The target is a bacterial RelE/ParE-like toxin from a toxin-antitoxin system, with the sequence: MPIQHKIYPEARRRMIDIWHYTDKKWGEQQADKYIRGIYNAIEKASESKYLWRKVEHEEIKGIFYIIYQYHHIFFRELSEGRLGVVNVLHSRMDIPSRLKESIE

The starting nanobody, numbered sequentially like the target, is: QVQLQESGGGLVQPGGSLRLSCAASGSISGRMLLGWYRQAPGKQREQVATIYSDGRLYYADSVKGRFTISRDNAKNTVYLQMNSLKPEDTAVYYCNAVRIDDTRGLQKSWGQGTQVTVSS

The predicted pose of the binder on its target:
Amino acid sequence: MPIQHKIYPEARRRMIDIWHYTDKKWGEQQADKYIRGIYNAIEKASESKYLWRKVEHEEIKGIFYIIYQYHHIFFRELSEGRLGVVNVLHSRMDIPSRLKESIE
Amino acid sequence: QVQLQESGGGLVQPGGSLRLSCAASGSISGRMLLGWYRQAPGKQREQVATIYSDGRLYYADSVKGRFTISRDNAKNTVYLQMNSLKPEDTAVYYCNAVRIDDTRGLQKSWGQGTQVTVSS
Repeated sequence: MPIQHKIYPEARRRMIDIWHYTDKKWGEQQADKYIRGIYNAIEKASESKYLWRKVEHEEIKGIFYIIYQYHHIFFRELSEGRLGVVNVLHSRMDIPSRLKESIE
Repeated sequence: QVQLQESGGGLVQPGGSLRLSCAASGSISGRMLLGWYRQAPGKQREQVATIYSDGRLYYADSVKGRFTISRDNAKNTVYLQMNSLKPEDTAVYYCNAVRIDDTRGLQKSWGQGTQVTVSS
């Protein structure tokens, strides 16, 4: 059975927005490819904990990230090797503020 | 899978109005991106108007102030009100829905299209 990761509501909203902006700027095929790339990056992270980077912030605990192209993919560890993707933020955003809101 | 069917296209004089409808076979939800695209002969399909999953609206510059996208969740229908139509608006108009699924990934639905022709 494939491992089913959880895409949290805020991350889902962000991924849809990423698709739309990418489609507007570079077309549908590029938008599909980018979203597929995010899914593949999540799967790779679930298989390789050495890739995880820790969010270093006093008020944010148990959250890790990986980088896929222009975005940080933030997640927490779930049971049975699953990941819970809590947000997907552009690398230039105010990550601590946005991440605290999505955890709450 | 959501299935989409457009209607309301037709022939109209410049300056006229049309209202397009897009009927969905299943519930359209706030978790979907809903939109209208158009494709003129020999051109690539382009975004016209979009309702984001959080309710924000997008309009292409060429249609701002003239077109309005809306939805009626009780009727599972998305609308495009087109006013002050110009010959440049002549195209096949397509309805589109996009969502992200934990299991199935990116899910997209497209309608069959409805022709809008603006001419003297």

All structures and binding effects described here are predicted by computation rather than measured in a laboratory.

The first mutant changes the binder's Y to F at position 52, I to V at position 100 and K to S at position 108. On the target, the tyrosine contacts D17 and hydrogen-bonds to H20, the isoleucine lies among R12, M15, I16 and Y39, and the lysine rests on W19 while pairing with E28 and D32. Predicted affinity falls sharply, and no reliable pose emerges. Losing both a hydroxyl and a complementary charge may be responsible. The starting design remains the parent.

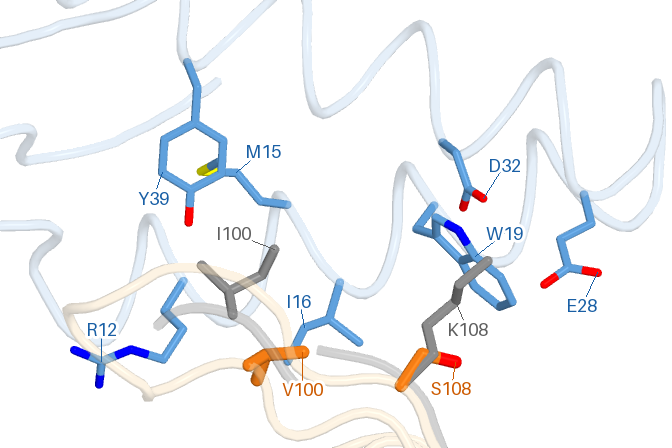
Binder I100 and K108 (old side chains, gray) become valine and serine (new, orange), overlaid on the parent's pose with target I16, W19, E28 and D32 (blue). Each close-up shows one of several predicted models, with close polar atoms joined by dashes; only those that persist from model to model count as bonds in the text.

The second mutant carries L to Y at position 33, L to M at position 34, V to N at position 98 and I to L at position 100. Binder L33 touches target I16 and H20, V98 touches target W19, I100 sits as before, and L34 has no lasting contact. The modelled interface improves, and this mutant becomes the parent. In a shifted pose, Y33 lies against target W19 and hydrogen-bonds to E28, while L100 keeps target M15 and I16. Binder M32 and Y52 also reach W19, although framework hydrogen bonds from Y37 and Q47 are lost. N98 only grazes the target and M34 stays clear, so better coverage of the tryptophan is a plausible cause.

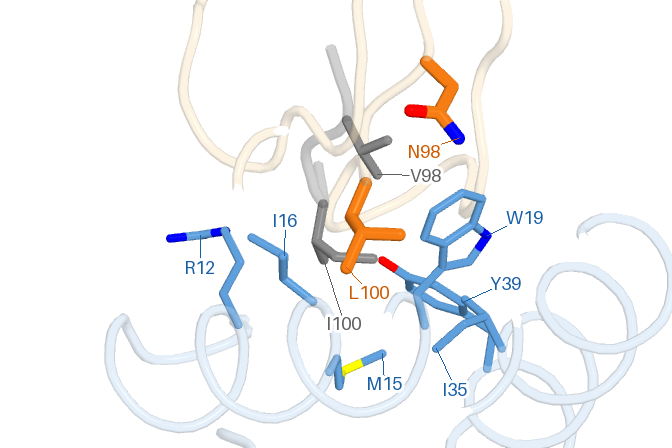
Binder L100 and N98 replace isoleucine and valine, shown with target M15, I16, W19 and Y39.

Next come S to L at position 29, Y to D at position 52, R to N at position 56 and L to S at position 106. On the target, the serine brushes R12, the tyrosine covers W19 and H20, the arginine engages H20, D23 and K24, and the leucine meets D32 and R36. The calculation strongly disfavors the mutant and cannot place it with confidence, probably because nonpolar surface and a salt bridge disappear together.

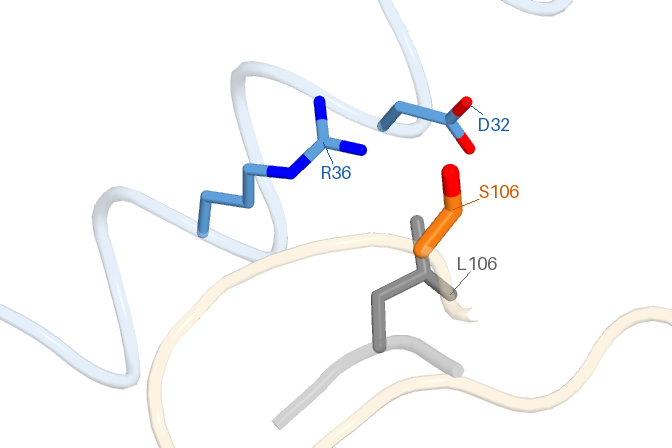
Binder L106 becomes serine, overlaid on the parent's pose with target D32 and R36.

The fourth mutant combines G to Q at position 30, D to Y at position 54, N to G at position 98 and D to W at position 101. Binder D54 pairs with target K24, D101 bonds through its backbone to target Y39, and G30 and N98 make marginal contacts. The combination comes out far behind in the prediction. No dependable pose results; the lost charge pair and added bulk are both candidate causes.

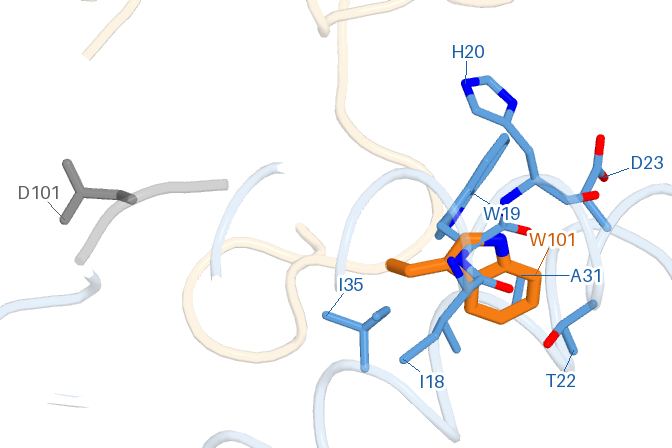
Binder D101 becomes tryptophan, overlaid on the parent's pose with target W19, H20, D23 and I35.

In the fifth, the mutations are M to D at position 32, D to S at position 54 and K to S at position 108. The methionine lies over target I16, W19 and H20, while the aspartate pairs with target K24 and the lysine with E28 and D32. These changes are predicted to be highly deleterious, and the placement becomes uncertain. They remove salt bridges and put a carboxylate by a largely nonpolar patch, where shedding its water should be costly.

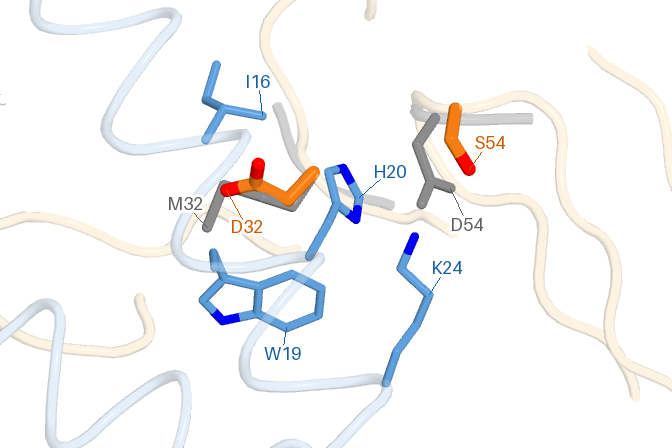
Binder M32 and D54 become aspartate and serine, overlaid on the parent's pose with target I16, W19, H20 and K24.

The sixth mutant has Y to F at position 33, Y to V at position 52, D to F at position 54 and D to H at position 101. Both tyrosines touch target W19, and the aspartates engage target K24 and Y39, respectively. Predicted affinity falls. The pose shifts, with F33 leaving target E28, V52 leaving target W19 and F54 finding no partner, although H101 retains the backbone bond. Some contacts of the starting design return, suggesting that the Y33 hydroxyl and D54 charge help hold the parent's arrangement.

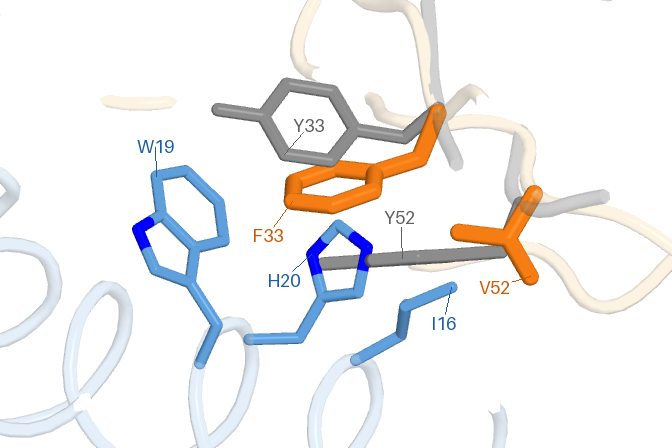
Binder Y33 and Y52 become phenylalanine and valine, with the parent laid onto the new pose beside target I16, W19 and H20.

Another mutant introduces Y to L at position 33, S to T at position 53, R to K at position 56 and D to I at position 102. In that order, the original side chains form polar contacts with target E28, H20, D23 and R12. The mutant is heavily disfavored by the calculation and has no well-defined pose. Two mutations are conservative, but leucine and isoleucine cannot replace side-chain hydrogen bonds, which may explain the loss.

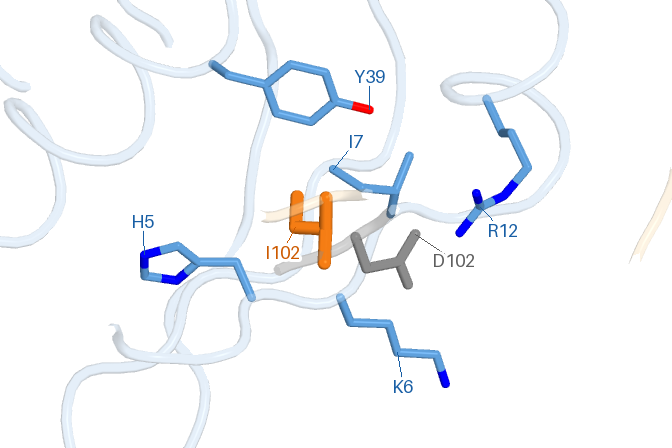
Binder D102 becomes isoleucine, shown with target K6, I7 and R12.

The eighth brings Y to R at position 33, D to F at position 102, L to K at position 106 and K to N at position 108. On the target, the tyrosine meets W19 and E28, the aspartate I7 and R12, the leucine D32 and R36, and the lysine E28 and D32. Predicted affinity drops steeply, without a trustworthy pose. Salt bridges are removed, and the new lysine might be repelled by target R36.

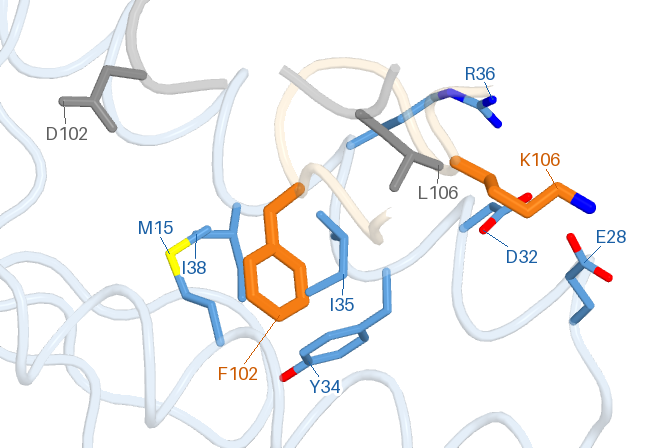
Binder D102 and L106 become phenylalanine and lysine, overlaid on the parent's pose with target E28, D32, I35 and R36.

The ninth mutant has S to E at position 53, D to K at position 54, R to K at position 56 and G to E at position 105. The first three residues gather around target H20, with the aspartate also pairing with K24, while the glycine skims target Y39. The prediction puts this mutant far behind and leaves its orientation unresolved. Charge reversal beside target K24 is a likely contributor.

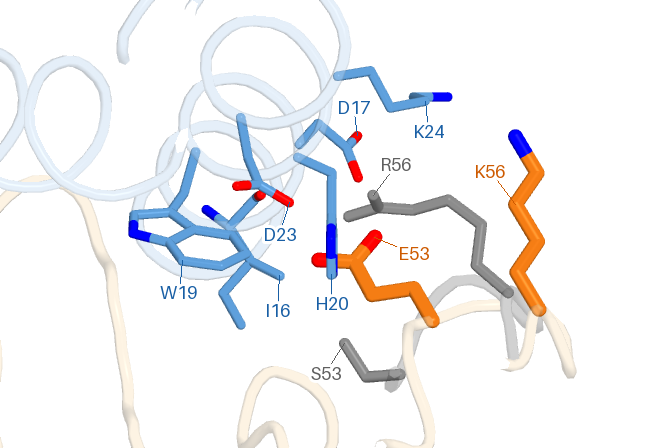
Binder R56 and S53 become lysine and glutamate, overlaid on the parent's pose with target D17, H20, D23 and K24.

The tenth makes D to Q at position 54, L to Q at position 100, D to V at position 101 and T to R at position 103. Their respective target partners are H20 and K24, M15 and I16, Y39, and P2 and Q4. The modelled interface deteriorates severely. The binder adopts a different pose, with Q100 against target Q29, Q54 grazing target E28, and the other two disengaged. A polar amide may be a poor match for the patch that leucine covered.

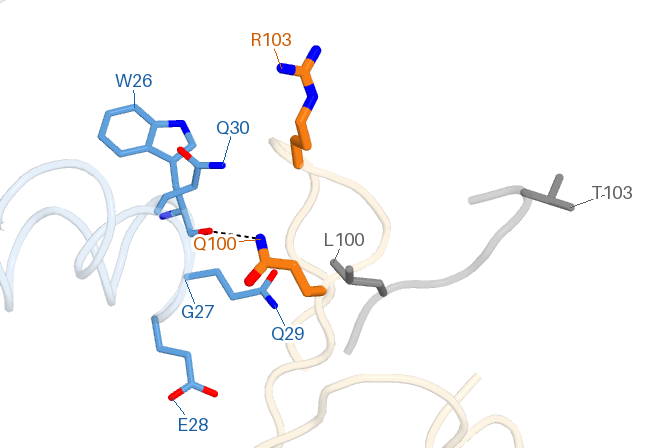
Binder L100 and T103 become glutamine and arginine, with the parent laid onto the new pose beside target W26, E28 and Q29.

Within CDR3, the next mutant has D to M at position 101, D to M at position 102 and K to Y at position 108. The old residues contact target Y39, I7 and R12, and E28 and D32, respectively. The mutations are predicted to be very deleterious, and no convincing complex forms. Presumably the loop needs its salt bridges, which neutral side chains cannot supply.

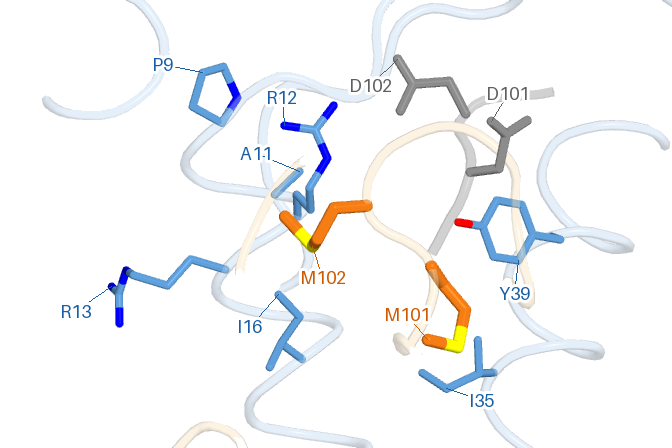
Binder D101 and D102 both become methionine, overlaid on the parent's pose with target R12, R13, I16 and Y39.

The twelfth mutant joins R to I at position 31, R to Y at position 56, D to Q at position 102 and G to I at position 105. Binder R56 and D102 pair with target D23 and R12, whereas R31 and G105 lightly touch target I16 and Y39. It comes out behind in the prediction. I31 makes no lasting contact, while Y56, Q102 and I105 rest against target K24, R12 and Y39, respectively. The added nonpolar contact apparently fails to repay the lost salt bridges.

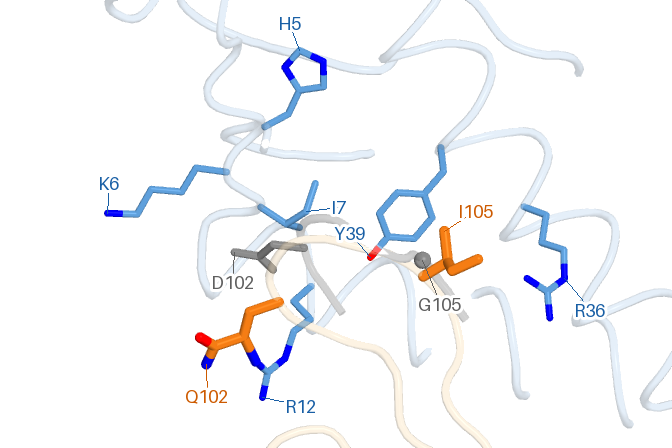
Binder D102 and G105 become glutamine and isoleucine, shown with target I7, R12 and Y39.

The thirteenth carries R to L at position 31, M to L at position 32 and D to S at position 101. On the target, the arginine brushes I16, the methionine covers I16, W19 and H20, and the aspartate's backbone bonds to Y39. Predicted affinity rises, making this the new parent. L31 has no stable contact, L32 keeps target I16 and W19, and S101 preserves the backbone bond, while binder L106 gains target I35. Leucine may fit the nonpolar patch better, but these small contact changes do not single out a cause.

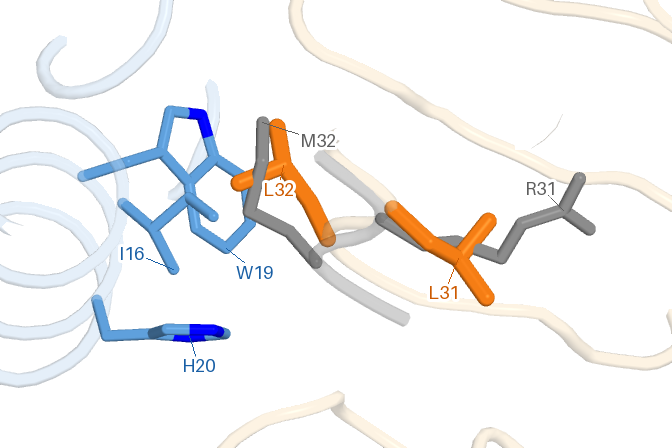
Binder M32 and R31 both become leucine, shown with target I16, W19 and H20.

This parent then receives R to S at position 56, L to Y at position 100, D to M at position 102 and L to F at position 106. The charged residues pair with target D23 and R12; L100 touches target M15 and I16, and L106 target D32, I35 and R36. The calculation disfavors the result by a wide margin and finds no secure placement. Lost charge pairs, perhaps compounded by crowding from the rings, could account for this.

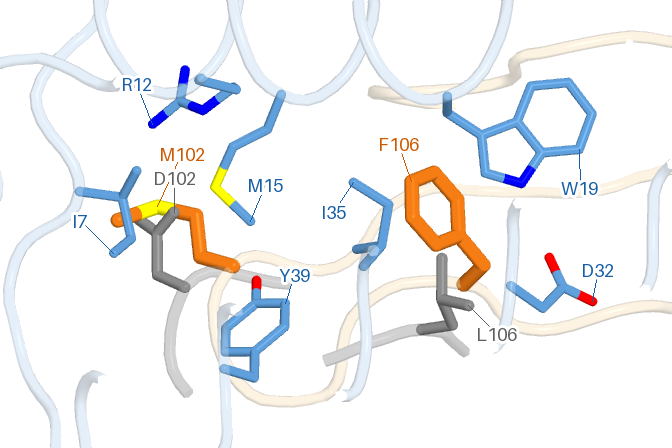
Binder L106 and D102 become phenylalanine and methionine, shown with target R12, W19, D32 and I35.

The fifteenth mutant has D to E at position 54, G to L at position 105 and L to F at position 106. On the target, the aspartate pairs with K24, the glycine grazes Y39, and the leucine spans D32, I35 and R36. The modelled interface deteriorates. L105 now leans on target R36 and Y39, and F106 reaches target W19, but E54 trades its salt bridge for a hydrogen bond to target H20. Binder R56, S101 and D102 also lose polar contacts, suggesting that larger side chains disturb their neighbors.

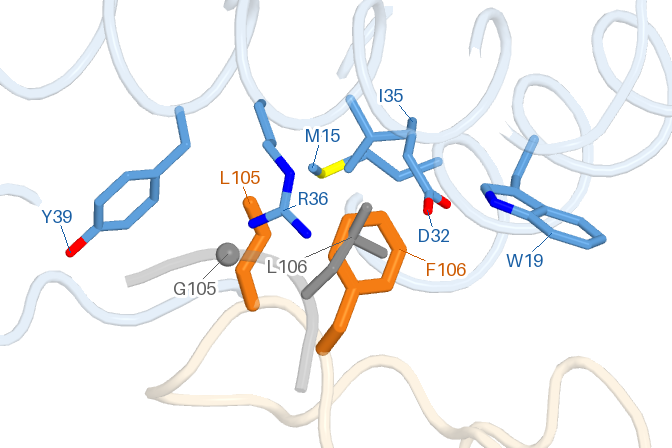
Binder L106 and G105 become phenylalanine and leucine, shown with target W19, I35, R36 and Y39.

In CDR1, the sixteenth makes S to L at position 29, Y to L at position 33 and M to L at position 34. Only the tyrosine consistently touches the target, at W19 and E28. Predicted affinity falls a long way. L33 still meets target W19 but loses E28, and the other leucines remain out of contact. This points to the tyrosine's reach and hydroxyl, although indirect effects of the other mutations cannot be excluded.

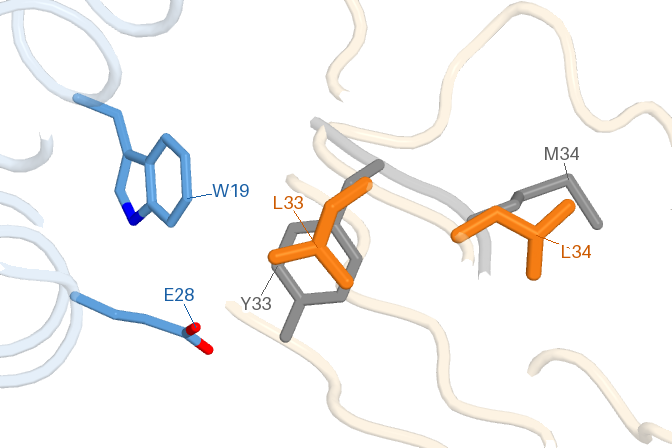
Binder Y33 and M34 both become leucine, shown with target W19 and E28.

The seventeenth mutant combines S to T at position 101, R to H at position 104 and L to I at position 106. The serine's backbone bonds to target Y39, the arginine touches target P2, and the leucine meets target D32, I35 and R36. The set is predicted to be roughly neutral, and the parent is retained. T101 keeps the bond, H104 only skims target Y39, and I106 holds target D32 and I35. A new hydrogen bond from binder N98 to target E28 may offset the minor losses.

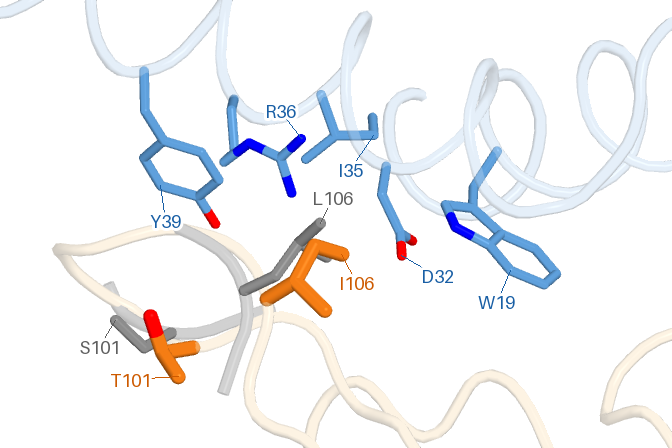
Binder L106 and S101 become isoleucine and threonine, shown with target D32, I35, R36 and Y39.

Next are R to L at position 56, D to Y at position 102 and T to N at position 103. The first two residues form salt bridges with target D23 and R12, and the threonine touches target Q4. This mutant trails far behind in the prediction. L56 contacts target K24, Y102 target I7 and R12, and N103 still target Q4. All remain at the interface, so the missing charges are the likelier explanation.

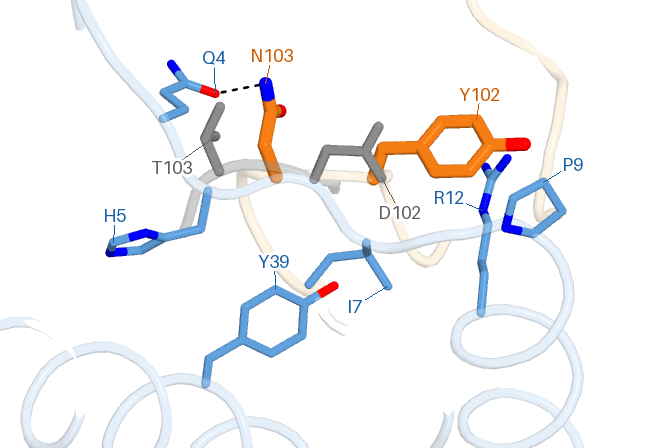
Binder D102 and T103 become tyrosine and asparagine, shown with target Q4, I7 and R12.

The nineteenth mutant has Y to M at position 33, N to S at position 98, L to V at position 100 and L to A at position 106. The tyrosine engages target W19 and E28, which the asparagine only brushes, and the leucines cover the target patches around I16 and I35. The mutations are predicted to be strongly deleterious. V100 retains its patch, but M33 and S98 lose contact and A106 scarcely reaches the surface. Losing the tyrosine and shortening residue 106 probably matter most.

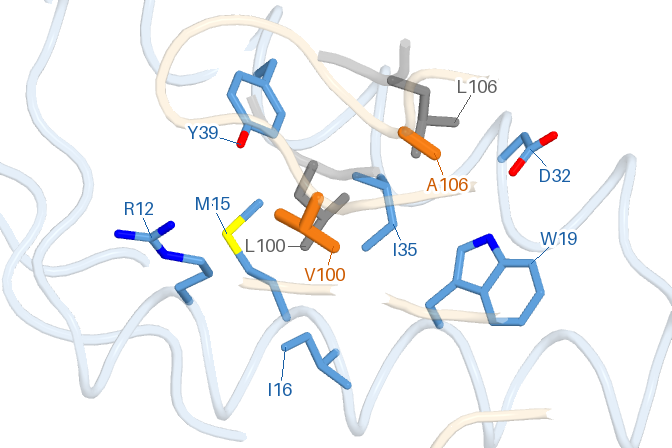
Binder L100 and L106 become valine and alanine, shown with target M15, I16, W19, D32 and I35.

The best design overall is the thirteenth mutant, which inherits the second mutant's changes and comes out far ahead of the start in the prediction, with a confidently modelled interface. Its sequence is: QVQLQESGGGLVQPGGSLRLSCAASGSISGLLYMGWYRQAPGKQREQVATIYSDGRLYYADSVKGRFTISRDNAKNTVYLQMNSLKPEDTAVYYCNANRLSDTRGLQKSWGQGTQVTVSS

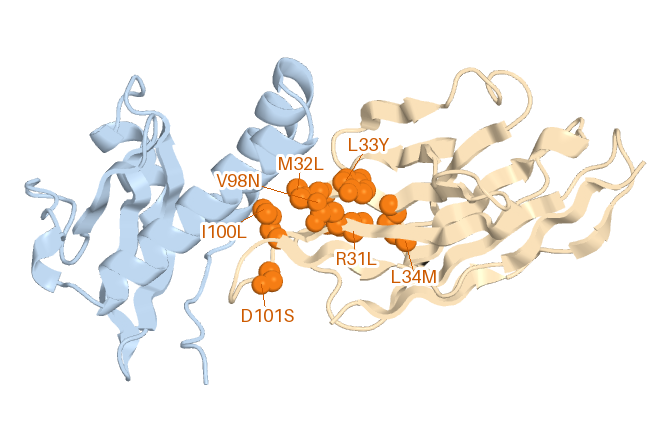
The whole final complex shows the target in pale blue and the binder in pale orange, with side chains that differ from the start as orange spheres.

Against this target, the predictions favor nonpolar contacts surrounded by matched charges, although no mutation is tested alone. Binder L32 and L100 supply aliphatic cover for target M15, I16 and W19, while Y33 and Y52 place rings against W19, with Y33 also hydrogen-bonding to target E28. Position 106 suits leucine or isoleucine beside target I35. Around these, the favored binder-to-target pairs are D54 with K24, R56 with D23, D102 with R12, and K108 with E28 and D32, supported by a hydrogen bond from S53 to H20. Binder position 101 acts through its backbone and accommodates serine or threonine.

The predictions argue against removing or reversing those charges, replacing either tyrosine, putting polar residues on the nonpolar patches, or adding bulk at binder positions 105 and 106. In these models, extra surface contact does not make up for a lost salt bridge in that set of pairs.